Interviewer: The target is a DUF3224 domain-containing protein from Actinokineospora: MPTAKSQFDLDVWEEADQPYRVTDGAKLLHGKSSRKFDGGDITGRGWTEMIMAQTTEEKSATYVGIEFFEGTVHGREGTFVLSHSSSQDRGQLSSRYFVVPGSGTGGLAGLRGTATITITPDKEHFFELEYELPG

The starting minibinder is: SIKEARRRFIELMVRRFERQINKLKKVNPKAYEILMKALKKARKRALKKLGKKFREILDELIELYELVKEIFEENGVELDYSDFQPLFPALQI

Designer: Every structure and outcome here is a computational prediction, not an assay result.

Interviewer: Do Y81→K and D83→Q, in binder helix 4, strengthen the hold on the target?

Designer: No, predicted binding gets much weaker. Y81 lies against the target's T56, E57 and E58 loop, whereas lysine reaches only E58, forming a salt bridge. Q83 gives up the salt bridge to target K27, and binder Y65 loses its hydrogen bond to E58. The new charge pair seems poor compensation.

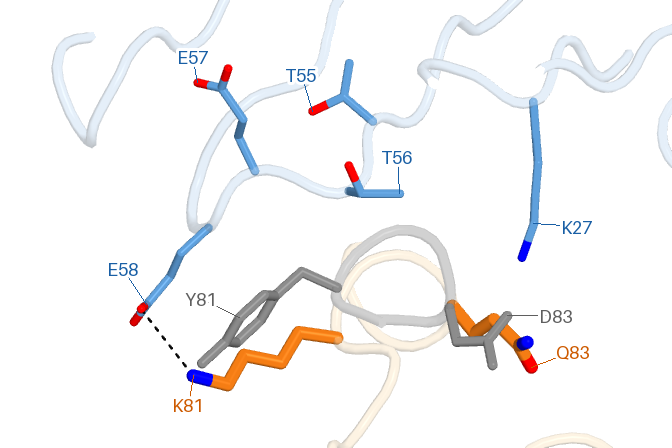
Y81→K and D83→Q near target K27 and T55 to E58, with old side chains gray, new ones orange and target residues blue. Throughout, dashed lines are the polar contacts of just the one model drawn; only those that persist from model to model count as bonds in the text.

Interviewer: Does the variant with L12→I in helix 1, K69→Y in helix 3 and F88→K in helix 4 gain or lose affinity?

Designer: It loses a great deal of predicted affinity. I12 only grazes target E15, which leucine rests against, and Y69 cannot keep lysine's salt bridge to target E58. K88 trades contact with target K59 for hydrogen bonds to the backbone of E57 and S60. Disturbing the grip around E58 may again be costly.

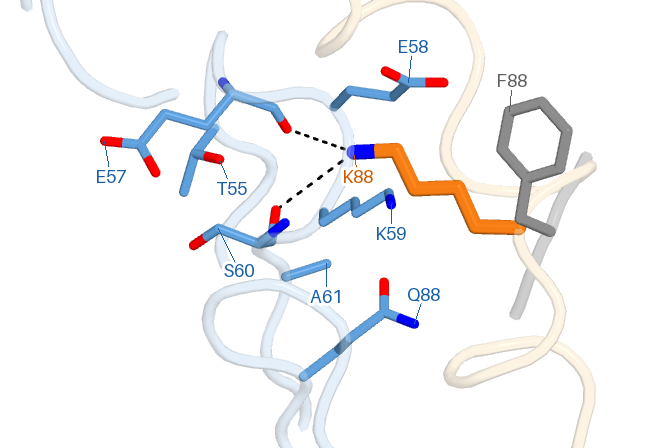
F88→K beside target E57 to A61.

Interviewer: Can F54→L in helix 3, F88→H in helix 4 and I93→S at the binder's tail be regarded as beneficial?

Designer: Yes, they are predicted to help. L54 keeps target L10 and D11 and exchanges W13 for V12, so a smaller hydrophobic group appears sufficient on this strand. H88 still leans on target K59, while position 93 moves from target Y63 to I117. Binder R6 loses its salt bridge to D11. The contacts don't clearly explain the gain, but all three carry forward in the best design so far.

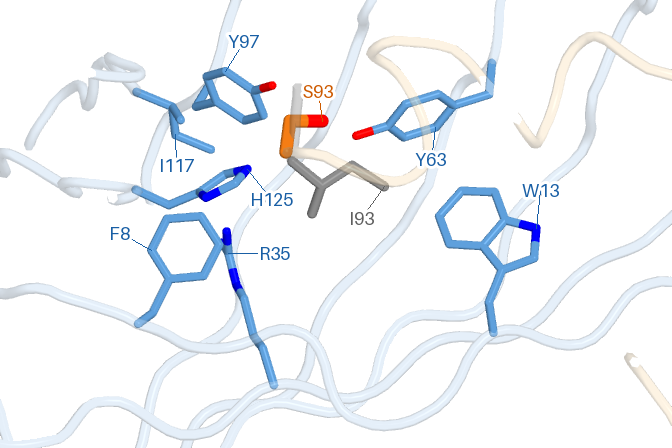
I93→S with target Y63, I117 and H125.

Interviewer: Do A5→G and F9→V in helix 1, with P86→R in helix 4, tighten binding?

Designer: No, modelled binding is far weaker. G5 loses alanine's fit against target V12 and E14, and V9 touches E14 instead of W13. R86 reaches target W13 and M52 and pairs with E15, but that apparently cannot offset stripping nonpolar surface from helix 1.

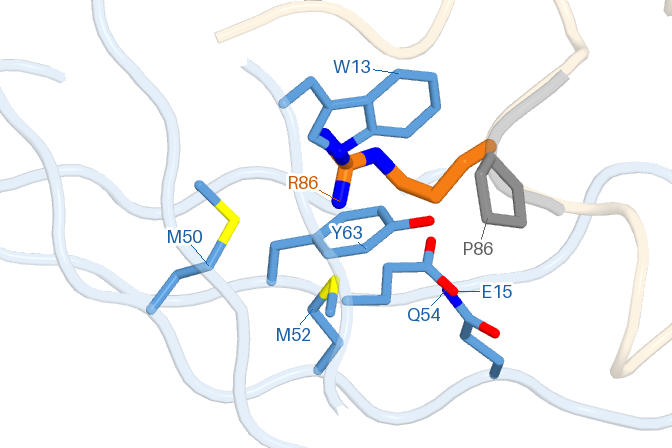
P86→R near target W13, E15 and M52.

Interviewer: How does affinity respond to Y65→W in helix 3 and D80→E in the loop before helix 4?

Designer: Predicted affinity is roughly conserved. Tryptophan drops tyrosine's hydrogen bond to target E58, suggesting that bond is dispensable. D80 only brushes target K27 and T56 here, and glutamate brushes just T56. Neither substitution is kept.

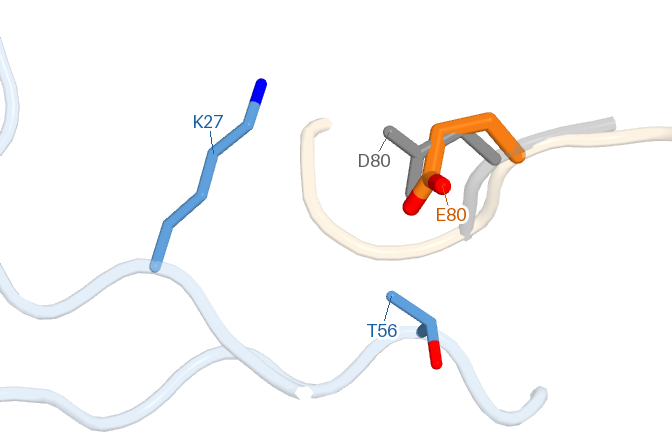
D80→E beside target K27 and T56.

Interviewer: Are K53→R, in the loop before helix 3, and L91→F in helix 4 beneficial?

Designer: No, they are computed to be inconsequential. K53 hardly meets target D9, while arginine bridges D9 and E124. L91 skims target W13, while phenylalanine nestles among W13, M52, A61 and Y63. The contacts don't explain why this brings no gain, and the pair is dropped.

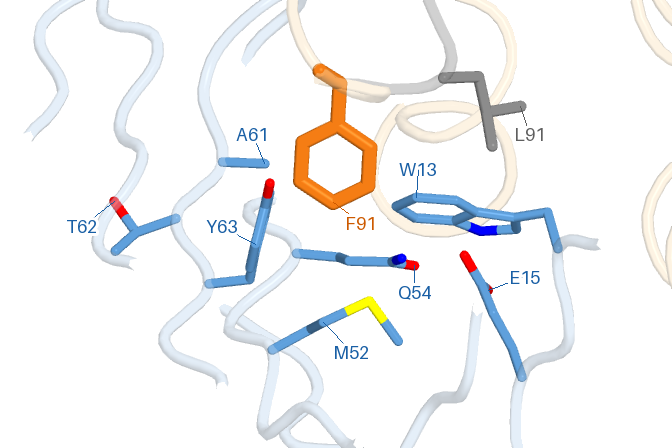
L91→F among target W13, M52, A61 and Y63, with the old binder laid onto the new pose.

Interviewer: Do A5→V in helix 1 and S82→G in helix 4 strengthen the hold?

Designer: No, predicted binding gets weaker. V5 meets target V12 and E14 just as alanine does. G82 keeps the backbone hydrogen bond to target T55 but loses serine's hydrogen bond to K27 and its contacts with Q54 and T56. Glycine's flexibility or valine's bulk could also contribute.

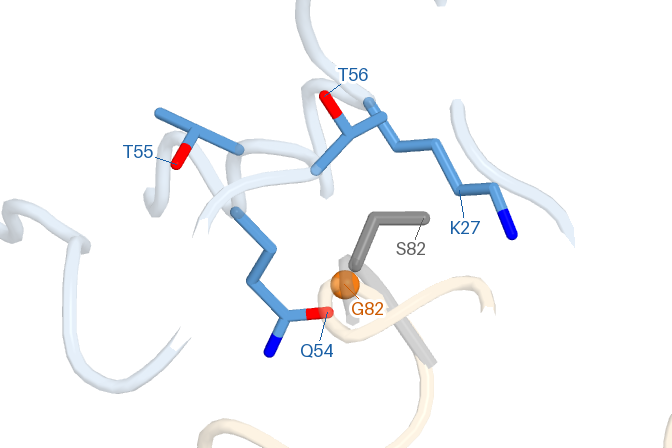
S82→G near target K27, Q54, T55 and T56.

Interviewer: Is affinity gained or lost with R16→E in helix 1, plus Q85→T and H88→G in helix 4?

Designer: Predicted affinity falls sharply, and the binder cannot be placed reliably, so only the old contacts are known. R16 pairs with target E15, which glutamate would probably repel. Q85 hydrogen-bonds to the target backbone at T55, E57, K59 and S60, a span threonine is likely too short for. Glycine also removes the ring resting on K59.

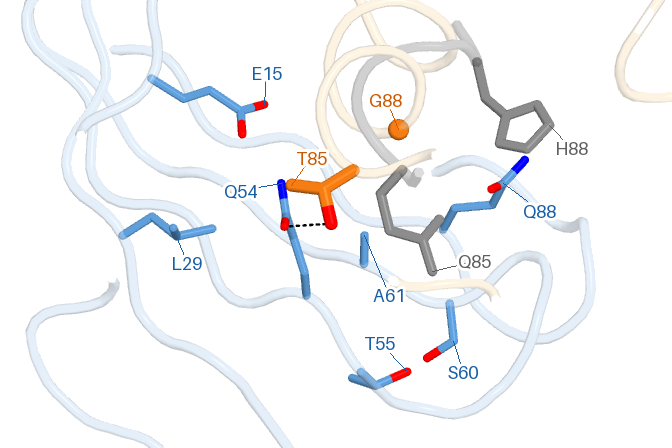
Q85→T and H88→G with target Q54, T55, S60 and A61.

Interviewer: Do F9→Y in helix 1, L54→T in helix 3 and P86→T in helix 4 benefit engagement?

Designer: No, they are predicted to be detrimental. Y9 stays on target W13. T54 replaces leucine's packing along target L10 to V12 with hydrogen bonds to the L10 and D11 backbone. T86 leaves target Q54, meets W13 and hydrogen-bonds to E15. All three add hydroxyls, whose bonds may not repay the cost of shedding water.

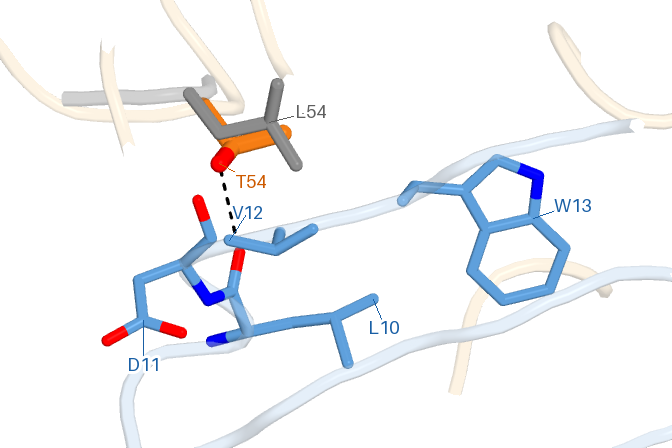
L54→T along target L10 to W13.

Interviewer: Do R15→K in helix 1 and Q85→M in helix 4 make binding stronger?

Designer: No, computed binding weakens. K15 preserves the salt bridge to target D17. M85 sits against target M52, Q54 and A61, but without glutamine's amide it loses every hydrogen bond to the target's backbone. That makes position 85 the likelier cause.

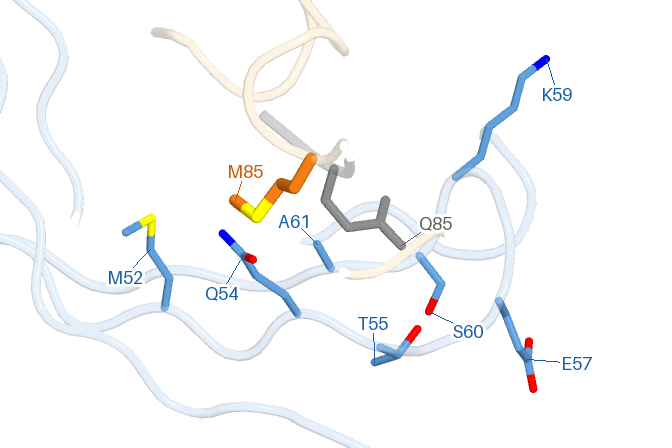
Q85→M with target M52, Q54, T55, S60 and A61.

Interviewer: What happens to affinity with S82→E, P89→A and L91→D, all in helix 4?

Designer: The variant loses predicted affinity. E82 stays near target K27 and T56 but loses the hydrogen bonds to K27 and T55. A89 reaches target W13, where proline has no lasting contact. D91 leaves W13, pairs with target K123 and forms a backbone hydrogen bond to H125. Binder R15's bridge to D17 and Y81's contact with T56 also vanish, so scattered losses may outweigh the additions.

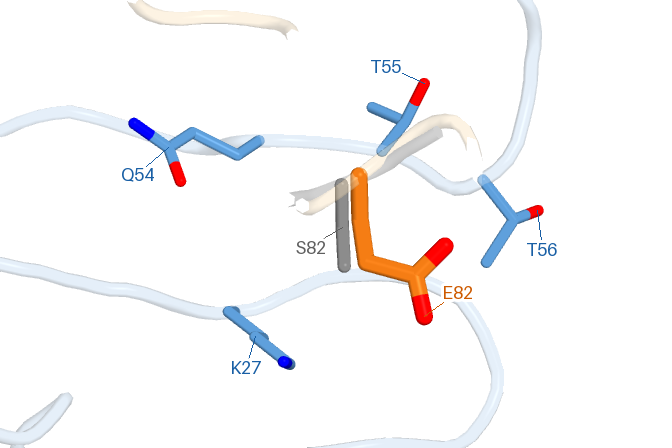
S82→E beside target K27, T55 and T56.

Interviewer: Can R15→Q in helix 1 and A90→R in helix 4 be considered helpful?

Designer: No, they are predicted to be strongly detrimental. Neutral Q15 loses the salt bridge to target D17. A90 has no stable partner, and arginine only grazes target W13. The binder shifts, and its Q85 loses the bond to K59's backbone. Either the missing charge or the added bulk could be responsible.

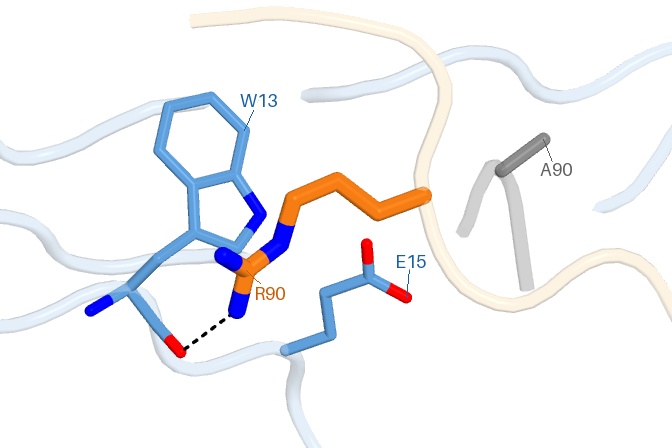
A90→R near target W13 and E15, with the old binder laid onto the new pose.

Interviewer: Does combining R16→Y in helix 1 with L54→T and L91→F strengthen binding?

Designer: No, predicted binding is much weaker, with no dependable placement. Tyrosine cannot supply R16's salt bridge to target E15, and threonine removes leucine's nonpolar surface from L10 to V12. L91→F, beside target W13, is tolerated in an earlier step, so suspicion falls more on the other two.

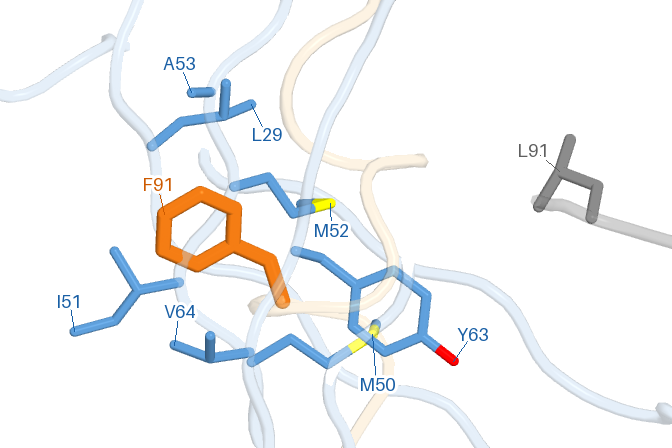
L91→F with target M52 and Y63, the variant laid onto the earlier design's pose.

Interviewer: Does the variant with R19→Y in helix 1 and Q85→H in helix 4 gain or lose affinity?

Designer: Neither; modelled affinity is about the same. Y19 removes a positive charge near target K27 but finds no partner. H85 keeps the hydrogen bonds to the target backbone at T55 and S60, though not at E57 or K59. Unlike methionine, histidine can partly imitate glutamine's amide, which may explain the tolerance. The best design so far stands.

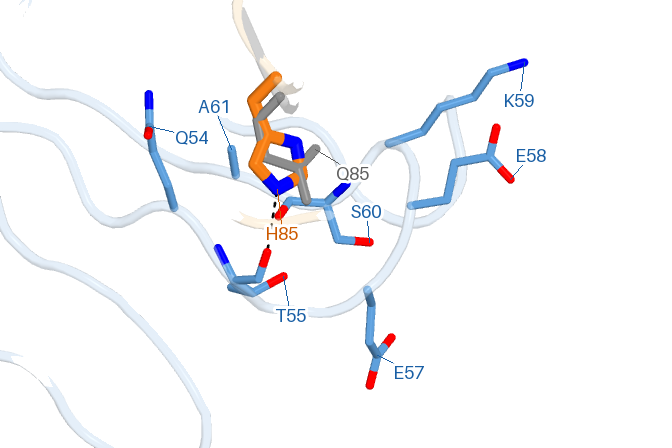
Q85→H beside target Q54, T55, K59, S60 and A61.

Interviewer: Are P86→G and P89→L, both in helix 4, beneficial for engagement?

Designer: Yes, they are predicted to be beneficial. G86 has only a light touch where proline presses on target E15 and Q54. L89 settles against target W13, A61 and Y63, where proline has no steady contact. Binder F9, K69 and D80 also gain contacts with E15, E58 and K27, respectively. Leucine plausibly covers a hydrophobic patch, and removing the prolines may let the helix adjust. Both carry forward in the best design so far.

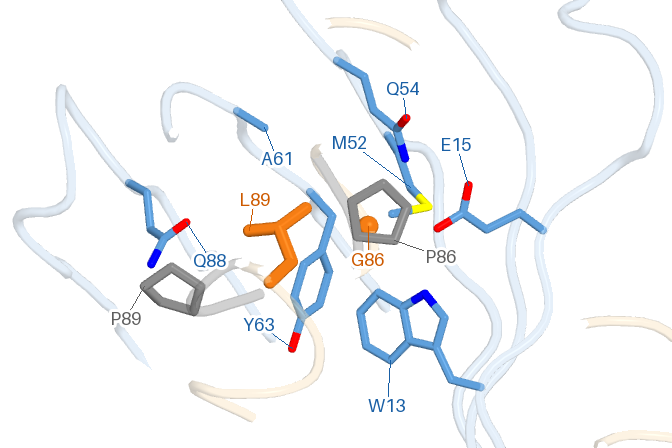
P89→L and P86→G near target W13, E15, Q54, A61 and Y63, with the old binder laid onto the new pose.

Interviewer: Do R8→N in helix 1 and S82→N in helix 4 strengthen the hold?

Designer: No, predicted binding stays roughly where it is. N8 loses the salt bridge to target E14. N82 keeps contact with target K27 but loses T56 and the backbone bond to T55, while binder D80's bridge to K27 disappears. These contacts seem expendable in this design. Neither substitution is kept.

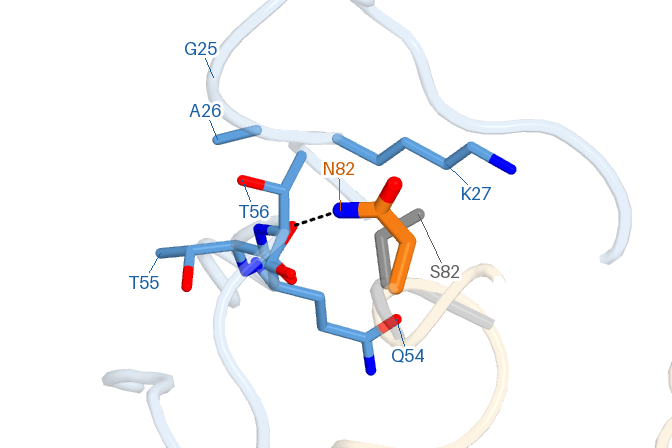
S82→N beside target K27, T55 and T56.

Interviewer: Which design is best overall?

Designer: The predictions favor the one carrying F54→L, P86→G, F88→H, P89→L and I93→S. Its interface is modelled with confidence, and its sequence is: SIKEARRRFIELMVRRFERQINKLKKVNPKAYEILMKALKKARKRALKKLGKKLREILDELIELYELVKEIFEENGVELDYSDFQGLHLALQS

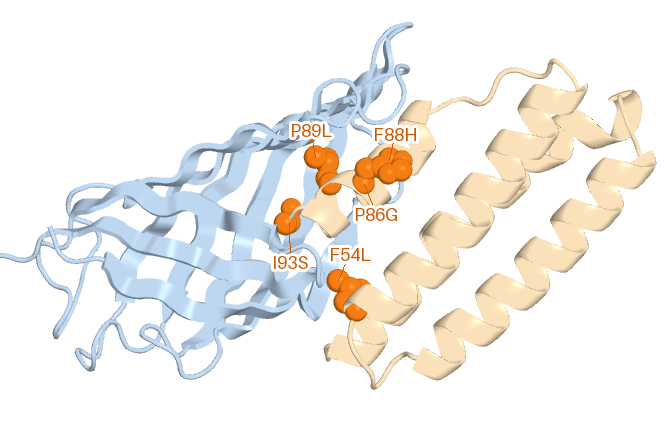
The final complex, with the target pale blue, the binder pale orange and side chains that differ from the start as orange spheres.

Interviewer: What does this target want from a binder?

Designer: Substitutions come in groups, so single positions remain inferences. The predictions favor nonpolar coverage of the target's L10 to E14 strand by binder A5, F9 and L54, with L89 against W13, A61 and Y63. Binder position 85 appears to need a hydrogen-bonding side chain that reaches the target backbone at T55 and S60, such as glutamine or histidine. Nearby, they favor Y81 against the target's T56 to E58 loop and H88 on K59.

They also favor complementary charges: binder R16, R15 and K69 facing target E15, D17 and E58, and binder D83 facing K27. Binder R8, R19 and Y65 look more forgiving.

They argue against shrinking positions 5 and 9 together, threonine at 54, threonine or methionine at 85, and removing the positive charge at 15 or 16. Extra salt bridges or hydrogen bonds do not guarantee better predicted binding, especially when they come at the expense of existing packing.